Designing a minibinder against a bacterial Ig-like domain

The surface this binder covers is made of strands, loops and a short helical stretch. It is rich in acidic side chains, with tyrosines and a nonpolar run of proline, isoleucine and valine among them. It belongs to a bacterial Ig-like domain-containing protein from Bacilli, and a 79-residue minibinder lies across it with its second and third helices.

Target sequence: MTVKESSISTTGLTVIFENNSDEQGVYSEDFLLEEEVEGNWYEVPTIVDEYGFAEPGYELPPSKTEEFTVDWESLYGNLDSGNYRIIKSMANVREPGDYDDYYLAAQFTIE

Starting binder: MKLLSLEEMEKRISETFDKYPSFSEQLKGQMKARLKRALEEVAEHAEEVAESSEHAKKLPMEYFERLMRRVKRWLEKNQ

This is the structural model for those sequences.
Amino acid sequence: MTVKESSISTTGLTVIFENNSDEQGVYSEDFLLEEEVEGNWYEVPTIVDEYGFAEPGYELPPSKTEEFTVDWESLYGNLDSGNYRIIKSMANVREPGDYDDYYLAAQFTIE
Amino acid sequence: MKLLSLEEMEKRISETFDKYPSFSEQLKGQMKARLKRALEEVAEHAEEVAESSEHAKKLPMEYFERLMRRVKRWLEKNQ
Repeated sequence: MTVKESSISTTGLTVIFENNSDEQGVYSEDFLLEEEVEGNWYEVPTIVDEYGFAEPGYELPPSKTEEFTVDWESLYGNLDSGNYRIIKSMANVREPGDYDDYYLAAQFTIE
Repeated sequence: MKLLSLEEMEKRISETFDKYPSFSEQLKGQMKARLKRALEEVAEHAEEVAESSEHAKKLPMEYFERLMRRVKRWLEKNQ
């Protein structure tokens, strides 16, 4: 997962997923933001707790590239300048009930 | 810059939220708890590195100012 550099703003960005495998990927709208502070990563606190991120997820077919746009303004407000990373979960699904979960992270800077 | 203790930061958070009566006390309580937890984590890190970094003493206060700036902007927009 990478960040589309031209999309970076104080309220959102677009991430790029590449599935270079033979397995079906599945992801959701869920994400976390972390800020780098003195060499360590800290979760950026949300201002409100309103999450009804729905399942089902989005599909990432084998050998496909997908873009996903994140708008965090309603939850986090406008981020200040700093070094951040966005974290998303991904599942590789082989069969119903046969899947692996893992996390993807991408760093970005707000100037 | 005046350095504040965690207790003083929490008091300043409460005073800030008191200026926005349109938000429920439940919502304000949830926001304060999240902000307190974030500040505690940064303060703990600052203590761990205090001997190796002169900036460690100021780290919690600098983080607090950035955090409150973001929160105040959100409160103003959404009140």

All structures and binding effects here are inferred by computation, not observed. Each trial makes its replacements in the running best, initially the starting binder, and is compared with it.

What happens if Arg66, on the binder's third helix, goes to Leu? The variant scores far below the running best. Arg66 forms a salt bridge with the target's Glu35 and hydrogen bonds to Tyr84 and the Ser81 backbone. Leucine's side chain has neither charge nor hydrogen-bond donors, which probably explains why the complex can no longer be modelled reliably.

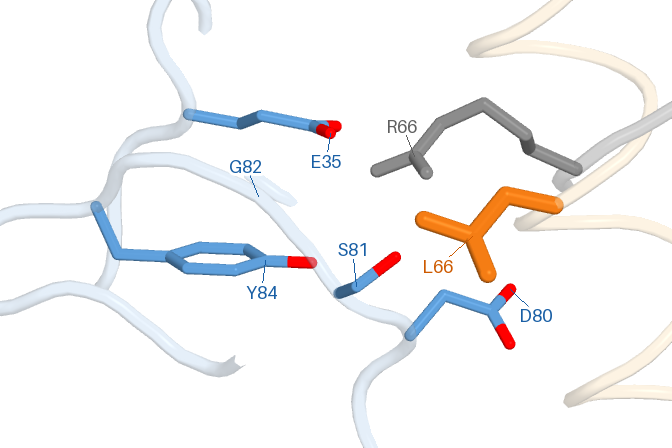
Arg66 to Leu near the target's Glu35, Ser81 and Tyr84, with the old side chain gray, the new one orange and target residues blue. Throughout, dashed lines are the polar contacts of just the one model drawn; the text goes by what most predictions agree on, which may be fewer bonds.

How does Arg66 to Asn fare alongside Arg34 to Ile, on the second helix? The pair underperforms badly in silico, leaving the binder's placement uncertain. Arg34 pairs with the target's Asp49, rests against Val48, and hydrogen bonds to Thr46 and the backbone of Thr46 and Ile47. Isoleucine cannot supply those polar contacts, while asparagine at 66 is short and neutral. Either could be responsible.

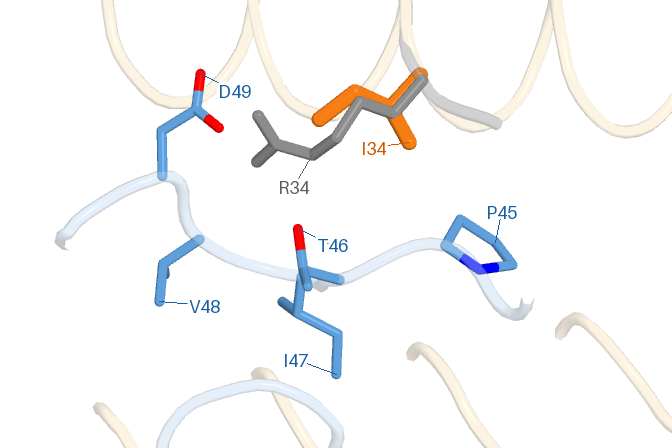
Arg34 to Ile beside the target's Thr46, Ile47 and Asp49.

What about Arg34 to Lys, with Leu59 to Glu and Lys77 to Ala on the third helix? This scores far below the running best, without a dependable model. Lysine keeps the charge at 34 but lacks arginine's broad hydrogen-bonding tip. Leu59 lies against the target's Val37 and Glu38, where glutamate might be repelled, and alanine gives up Lys77's salt bridge to the target's Glu73. Their separate effects are unknown.

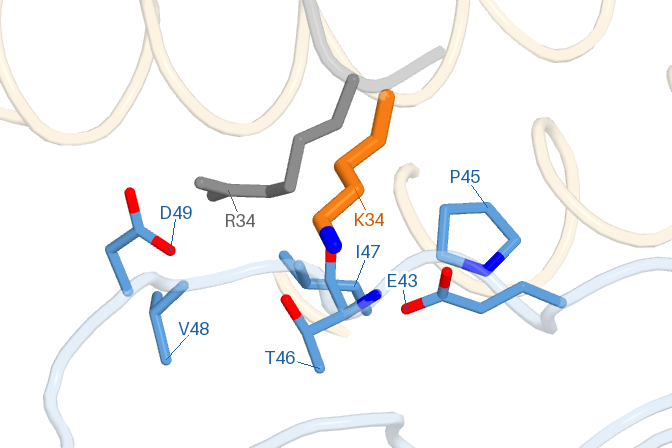
Arg34 to Lys next to the target's Thr46, Ile47 and Asp49.

What does Arg70 to Asn do to the third helix's fit? In silico it underperforms by a wide margin, and no clear docking emerges. Arg70 lies along the target's Asn78 and Leu79 and hydrogen bonds to the backbone of Pro45 and Tyr76. Asparagine can donate hydrogen bonds too, but is probably too short to link these separate stretches of chain.

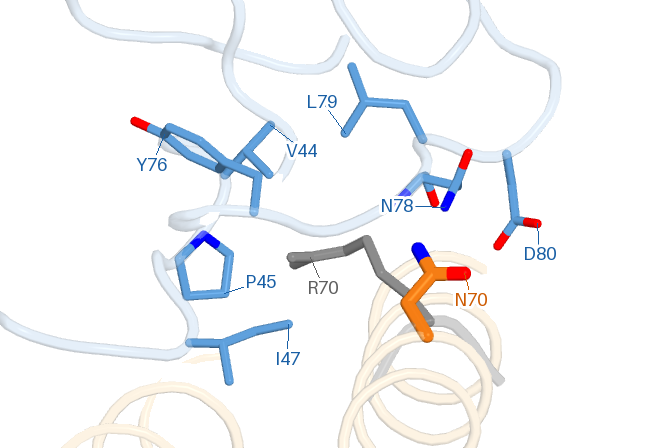
Arg70 to Asn among the target's Pro45, Tyr76, Asn78 and Leu79.

And if Gln30 to Tyr, on the second helix, accompanies Arg66 to His? The score falls far below the running best, with the arrangement unresolved. Gln30 only grazes the target's Asp49, whereas histidine, shorter than arginine and mostly neutral, seems ill suited to joining Glu35, Ser81 and Tyr84. Position 66 is the likelier cause, though the tyrosine may contribute.

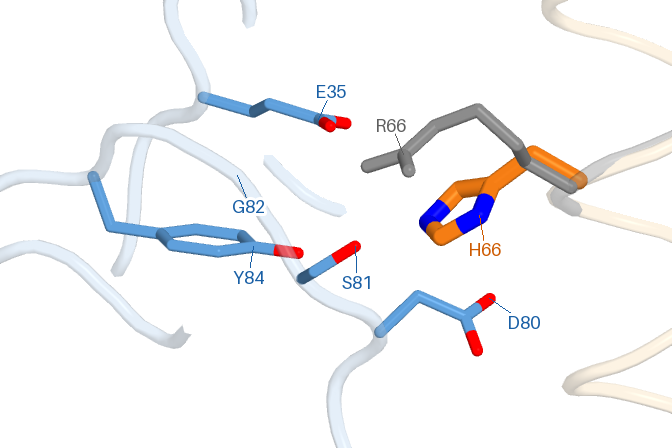
Arg66 to His facing the target's Glu35, Ser81 and Tyr84.

Where do Leu67 to Trp and Arg70 to Val, a helical turn apart, take the design? They score far below the running best, and the modelled complex is doubtful. Leu67 sits against the target's Pro45, where tryptophan may be too bulky. Valine's side chain cannot make Arg70's hydrogen bonds to the target backbone, so both replacements are suspect.

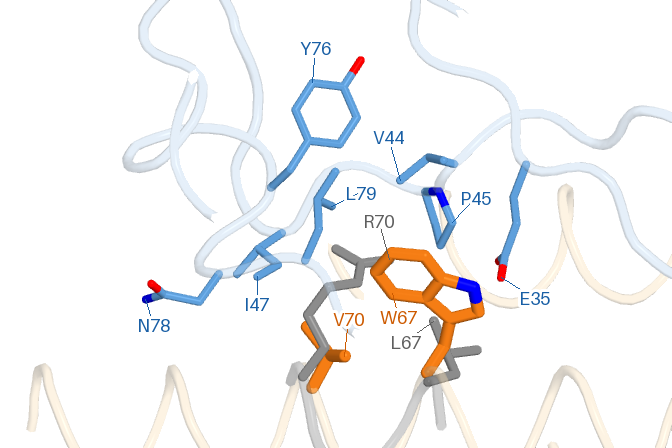
Arg70 to Val and Leu67 to Trp near the target's Pro45, Tyr76 and Leu79.

How does Arg70 to Phe compare? It underperforms heavily in silico, with no trustworthy placement. A ring could in principle cover the target's Leu79, but it offers no donor to the backbone of Pro45 or Tyr76. Read with the asparagine result, this suggests that the site needs reach and hydrogen bonding together.

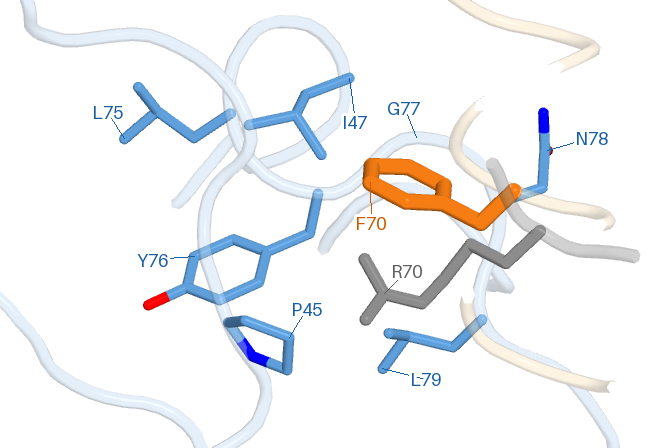
Arg70 to Phe amid the target's Pro45, Tyr76, Asn78 and Leu79.

What follows from Glu40 to Arg on the second helix and Lys58 to Arg on the third? The pair outperforms the running best in silico, and both replacements are carried forward. Neither position touches the target consistently, before or after, so contacts do not explain the gain. A more positive binder may suit this acidic surface, but that is conjecture.

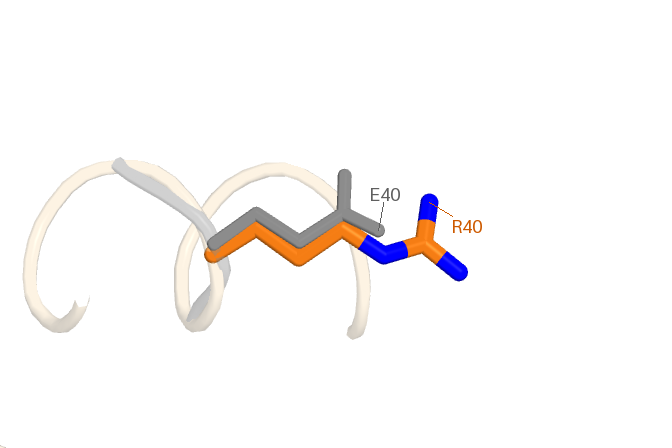
Glu40 to Arg, with no target residue close enough to be drawn.

What comes of Arg34 to Ala with Arg70 to Pro? The variant lands far below the running best in score, and its position on the target is unclear. Alanine removes the salt bridge to the target's Asp49. Proline removes the hydrogen bonds to the Pro45 and Tyr76 backbone and may also kink the third helix.

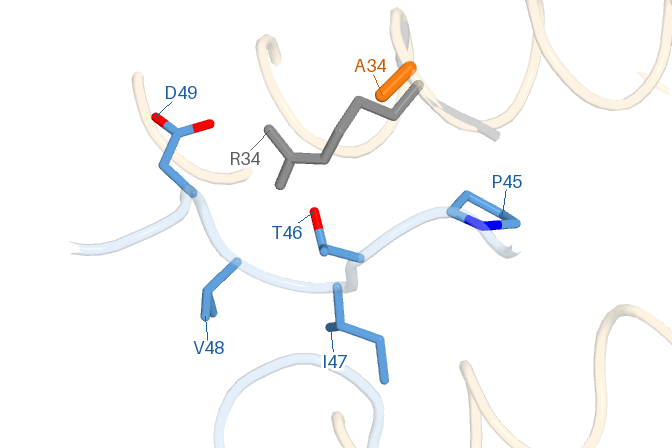
Arg34 to Ala opposite the target's Thr46, Ile47 and Asp49.

Suppose the third helix takes Arg70 to Trp, Trp74 to Phe and Lys77 to Gln: what then? The trio underperforms severely in silico and yields no credible complex. Tryptophan at 70 has a donor, but on a rigid, neutral ring. Phenylalanine offers less surface than Trp74 to the target's Ile47 and Val48, and glutamine cannot form a salt bridge with Glu73. Losing Arg70 might alone suffice.

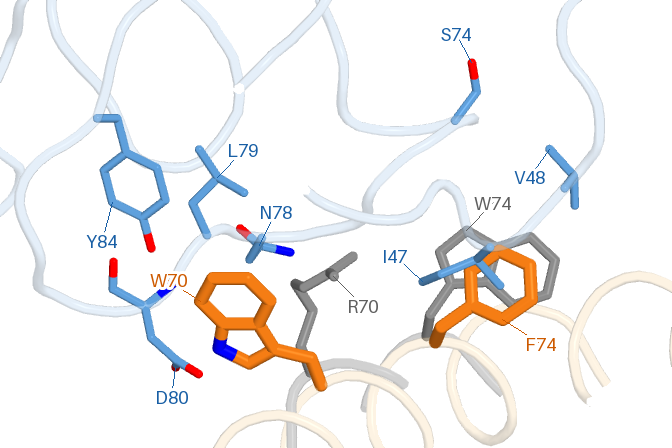
Arg70 to Trp and Trp74 to Phe near the target's Ile47, Val48 and Leu79.

How does the second helix respond to Met31 to Phe and Glu41 to Met? These score far below the running best, with the docking left in doubt. Flexible Met31 fits against the target's Ile47, where a stiff ring may crowd the interface. Glu41 rests on the target's Tyr42, which methionine could plausibly do too. The contacts do not settle the cause.

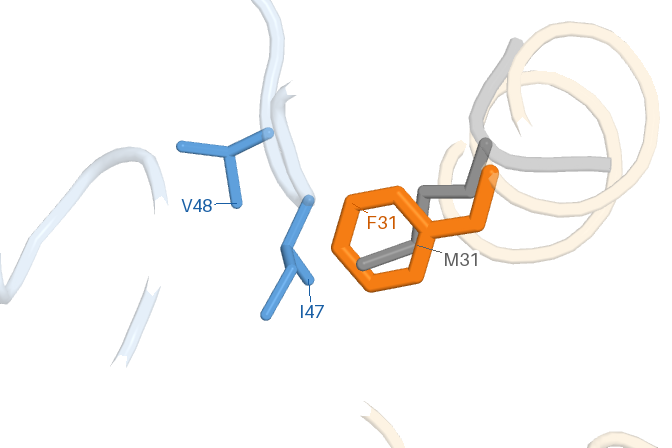
Met31 to Phe beside the target's Ile47 and Val48.

What is the effect of Arg34 to Glu, Arg69 to Lys and Arg70 to Ile? In silico the combination greatly underperforms, giving no reliable model. Glutamate puts negative charge by the target's Asp49, and isoleucine forfeits Arg70's hydrogen bonds. Lysine could preserve Arg69's salt bridge to the target's Asp80, but its effect cannot be separated from the others.

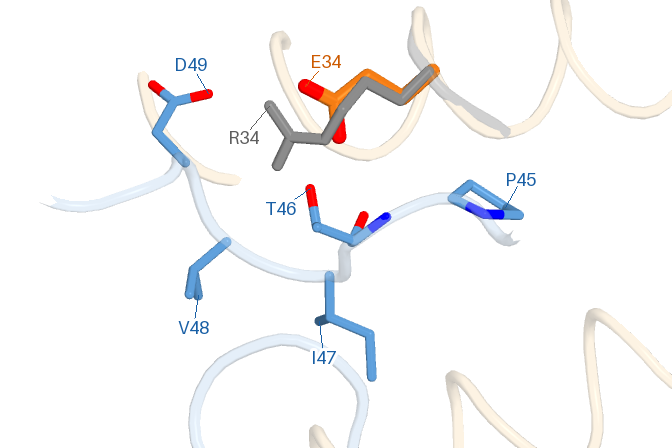
Arg34 to Glu facing the target's Thr46, Ile47 and Asp49.

What of Val42 to Thr, on the binder's second helix? It scores far above the running best and is carried forward. Threonine has nearly valine's shape, with a hydroxyl for one methyl, and likewise rests against the target's Tyr42. The binder's Leu59 and Pro60 now meet that tyrosine, and its Met1 reaches the target's Glu38. Meanwhile Arg34 loses its hydrogen bonds to the Thr46 and Ile47 backbone, and Leu35 leaves Pro45. Threonine shows no new hydrogen bond, so the benefit may come from the binder settling differently around the tyrosine.

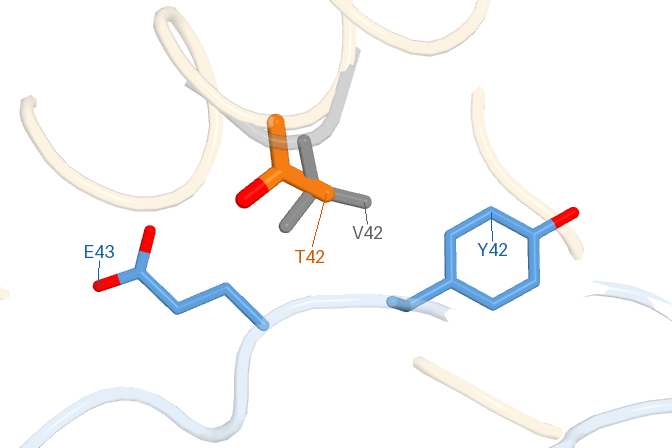
Val42 to Thr by the target's Tyr42 and Glu43.

Where does Gln30 to Leu, together with Val71 to Ile on the third helix, leave the design? It underperforms sharply in silico, and the complex becomes uncertain. Leucine brings a nonpolar group to where Gln30 skims the target's charged Asp49. Val71 already touches the target's Ile47, and an extra carbon might overfill that space. Neither explanation is tested alone.

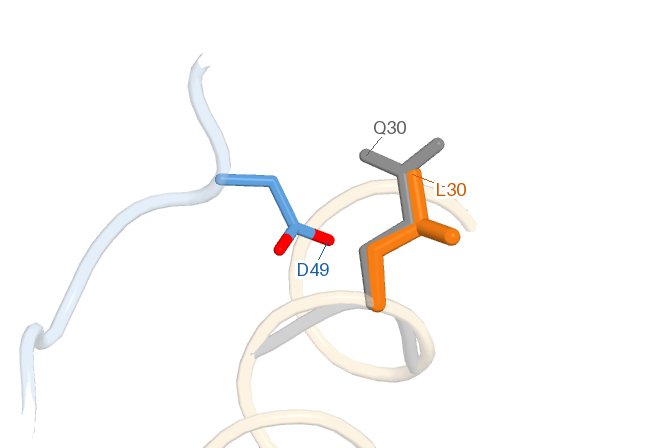
Gln30 to Leu near the target's Asp49.

How do Ser53 to Glu, Leu59 to Ile and Glu62 to Lys fare on the third helix? Together they outperform the running best in silico, and all are carried forward. Position 53 stays clear of the target. Ile59 keeps leucine's contact with the target's Tyr42 and adds Glu38. Glu62 lay against the target's Val37, close to the like-charged Glu38; lysine only brushes both, but presumably relieves that repulsion.

Elsewhere, the binder's Met31, Leu35 and His45 gain contact with Val48, Pro45 and Asn40 respectively, while its Met1, Pro60 and Tyr63 lose contact with Glu38, Tyr42 and Glu35. No single replacement can take the credit.

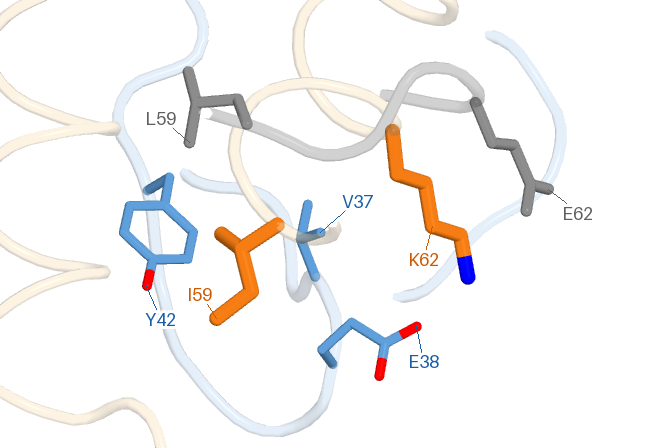
Leu59 to Ile and Glu62 to Lys beside the target's Val37, Glu38 and Tyr42.

What happens with His45 to Tyr and Ala46 to Met on the second helix, plus Arg66 to Asn? The variant scores far below the running best. His45 touches the target's Asn40 and hydrogen bonds to Tyr42, whereas tyrosine holds no lasting contact. Met46 meets Tyr42 more fully than alanine did. Asn66 hydrogen bonds to Glu35 but loses the salt bridge and the links to Ser81 and Tyr84. The binder's Pro60 and Tyr63 gain contacts, while Met31 and Leu35 lose theirs. The added packing apparently cannot offset the losses.

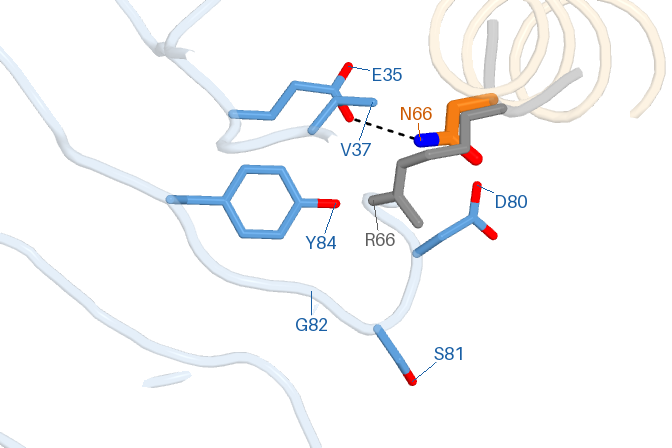
Arg66 to Asn near the target's Glu35, Ser81 and Tyr84.

The overall best carries Glu40 to Arg, Val42 to Thr, Ser53 to Glu, Lys58 to Arg, Leu59 to Ile and Glu62 to Lys. It scores far above the starting binder, with a confidently predicted interface in which Arg58 now forms a salt bridge with the target's Glu38.

Final binder: MKLLSLEEMEKRISETFDKYPSFSEQLKGQMKARLKRALRETAEHAEEVAESEEHAKRIPMKYFERLMRRVKRWLEKNQ

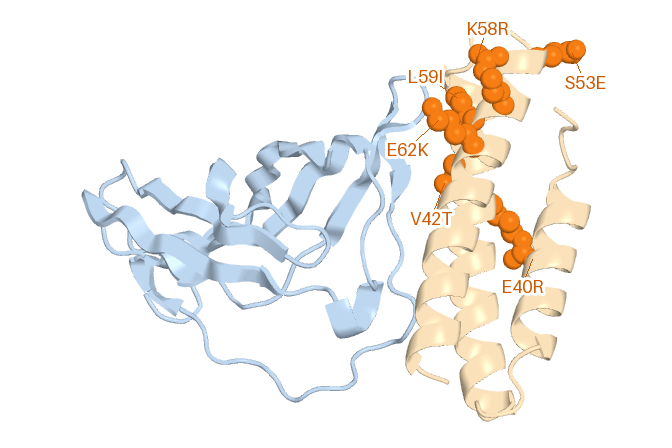
The whole final complex, with the target pale blue, the binder pale orange and side chains that differ from the start as orange spheres.

What does this target want? The predictions favor long, positive hydrogen-bond donors, most clearly Arg66 for the target's Glu35, Ser81 and Tyr84, and Arg70 for the Pro45 and Tyr76 backbone. Arg34 at Asp49 also looks worth keeping, though it is never replaced alone. In the final model, the binder's Arg37 pairs with Glu43, Arg69 and Arg73 with Asp80, and Lys77 with Glu73.

Between these charges, the predictions favor a close nonpolar fit: Met31, Val71 and Trp74 over the target's Ile47, and Leu35, Ala38 and Leu67 over Pro45. Around the target's Tyr42, they favor small, polar Thr42, accompanied by His45 and Ile59. They argue against short, neutral or aromatic substitutes at 66 and 70 and, more tentatively, against added bulk over Pro45 and Ile47 or acidic side chains facing the target's Glu38 and Asp49.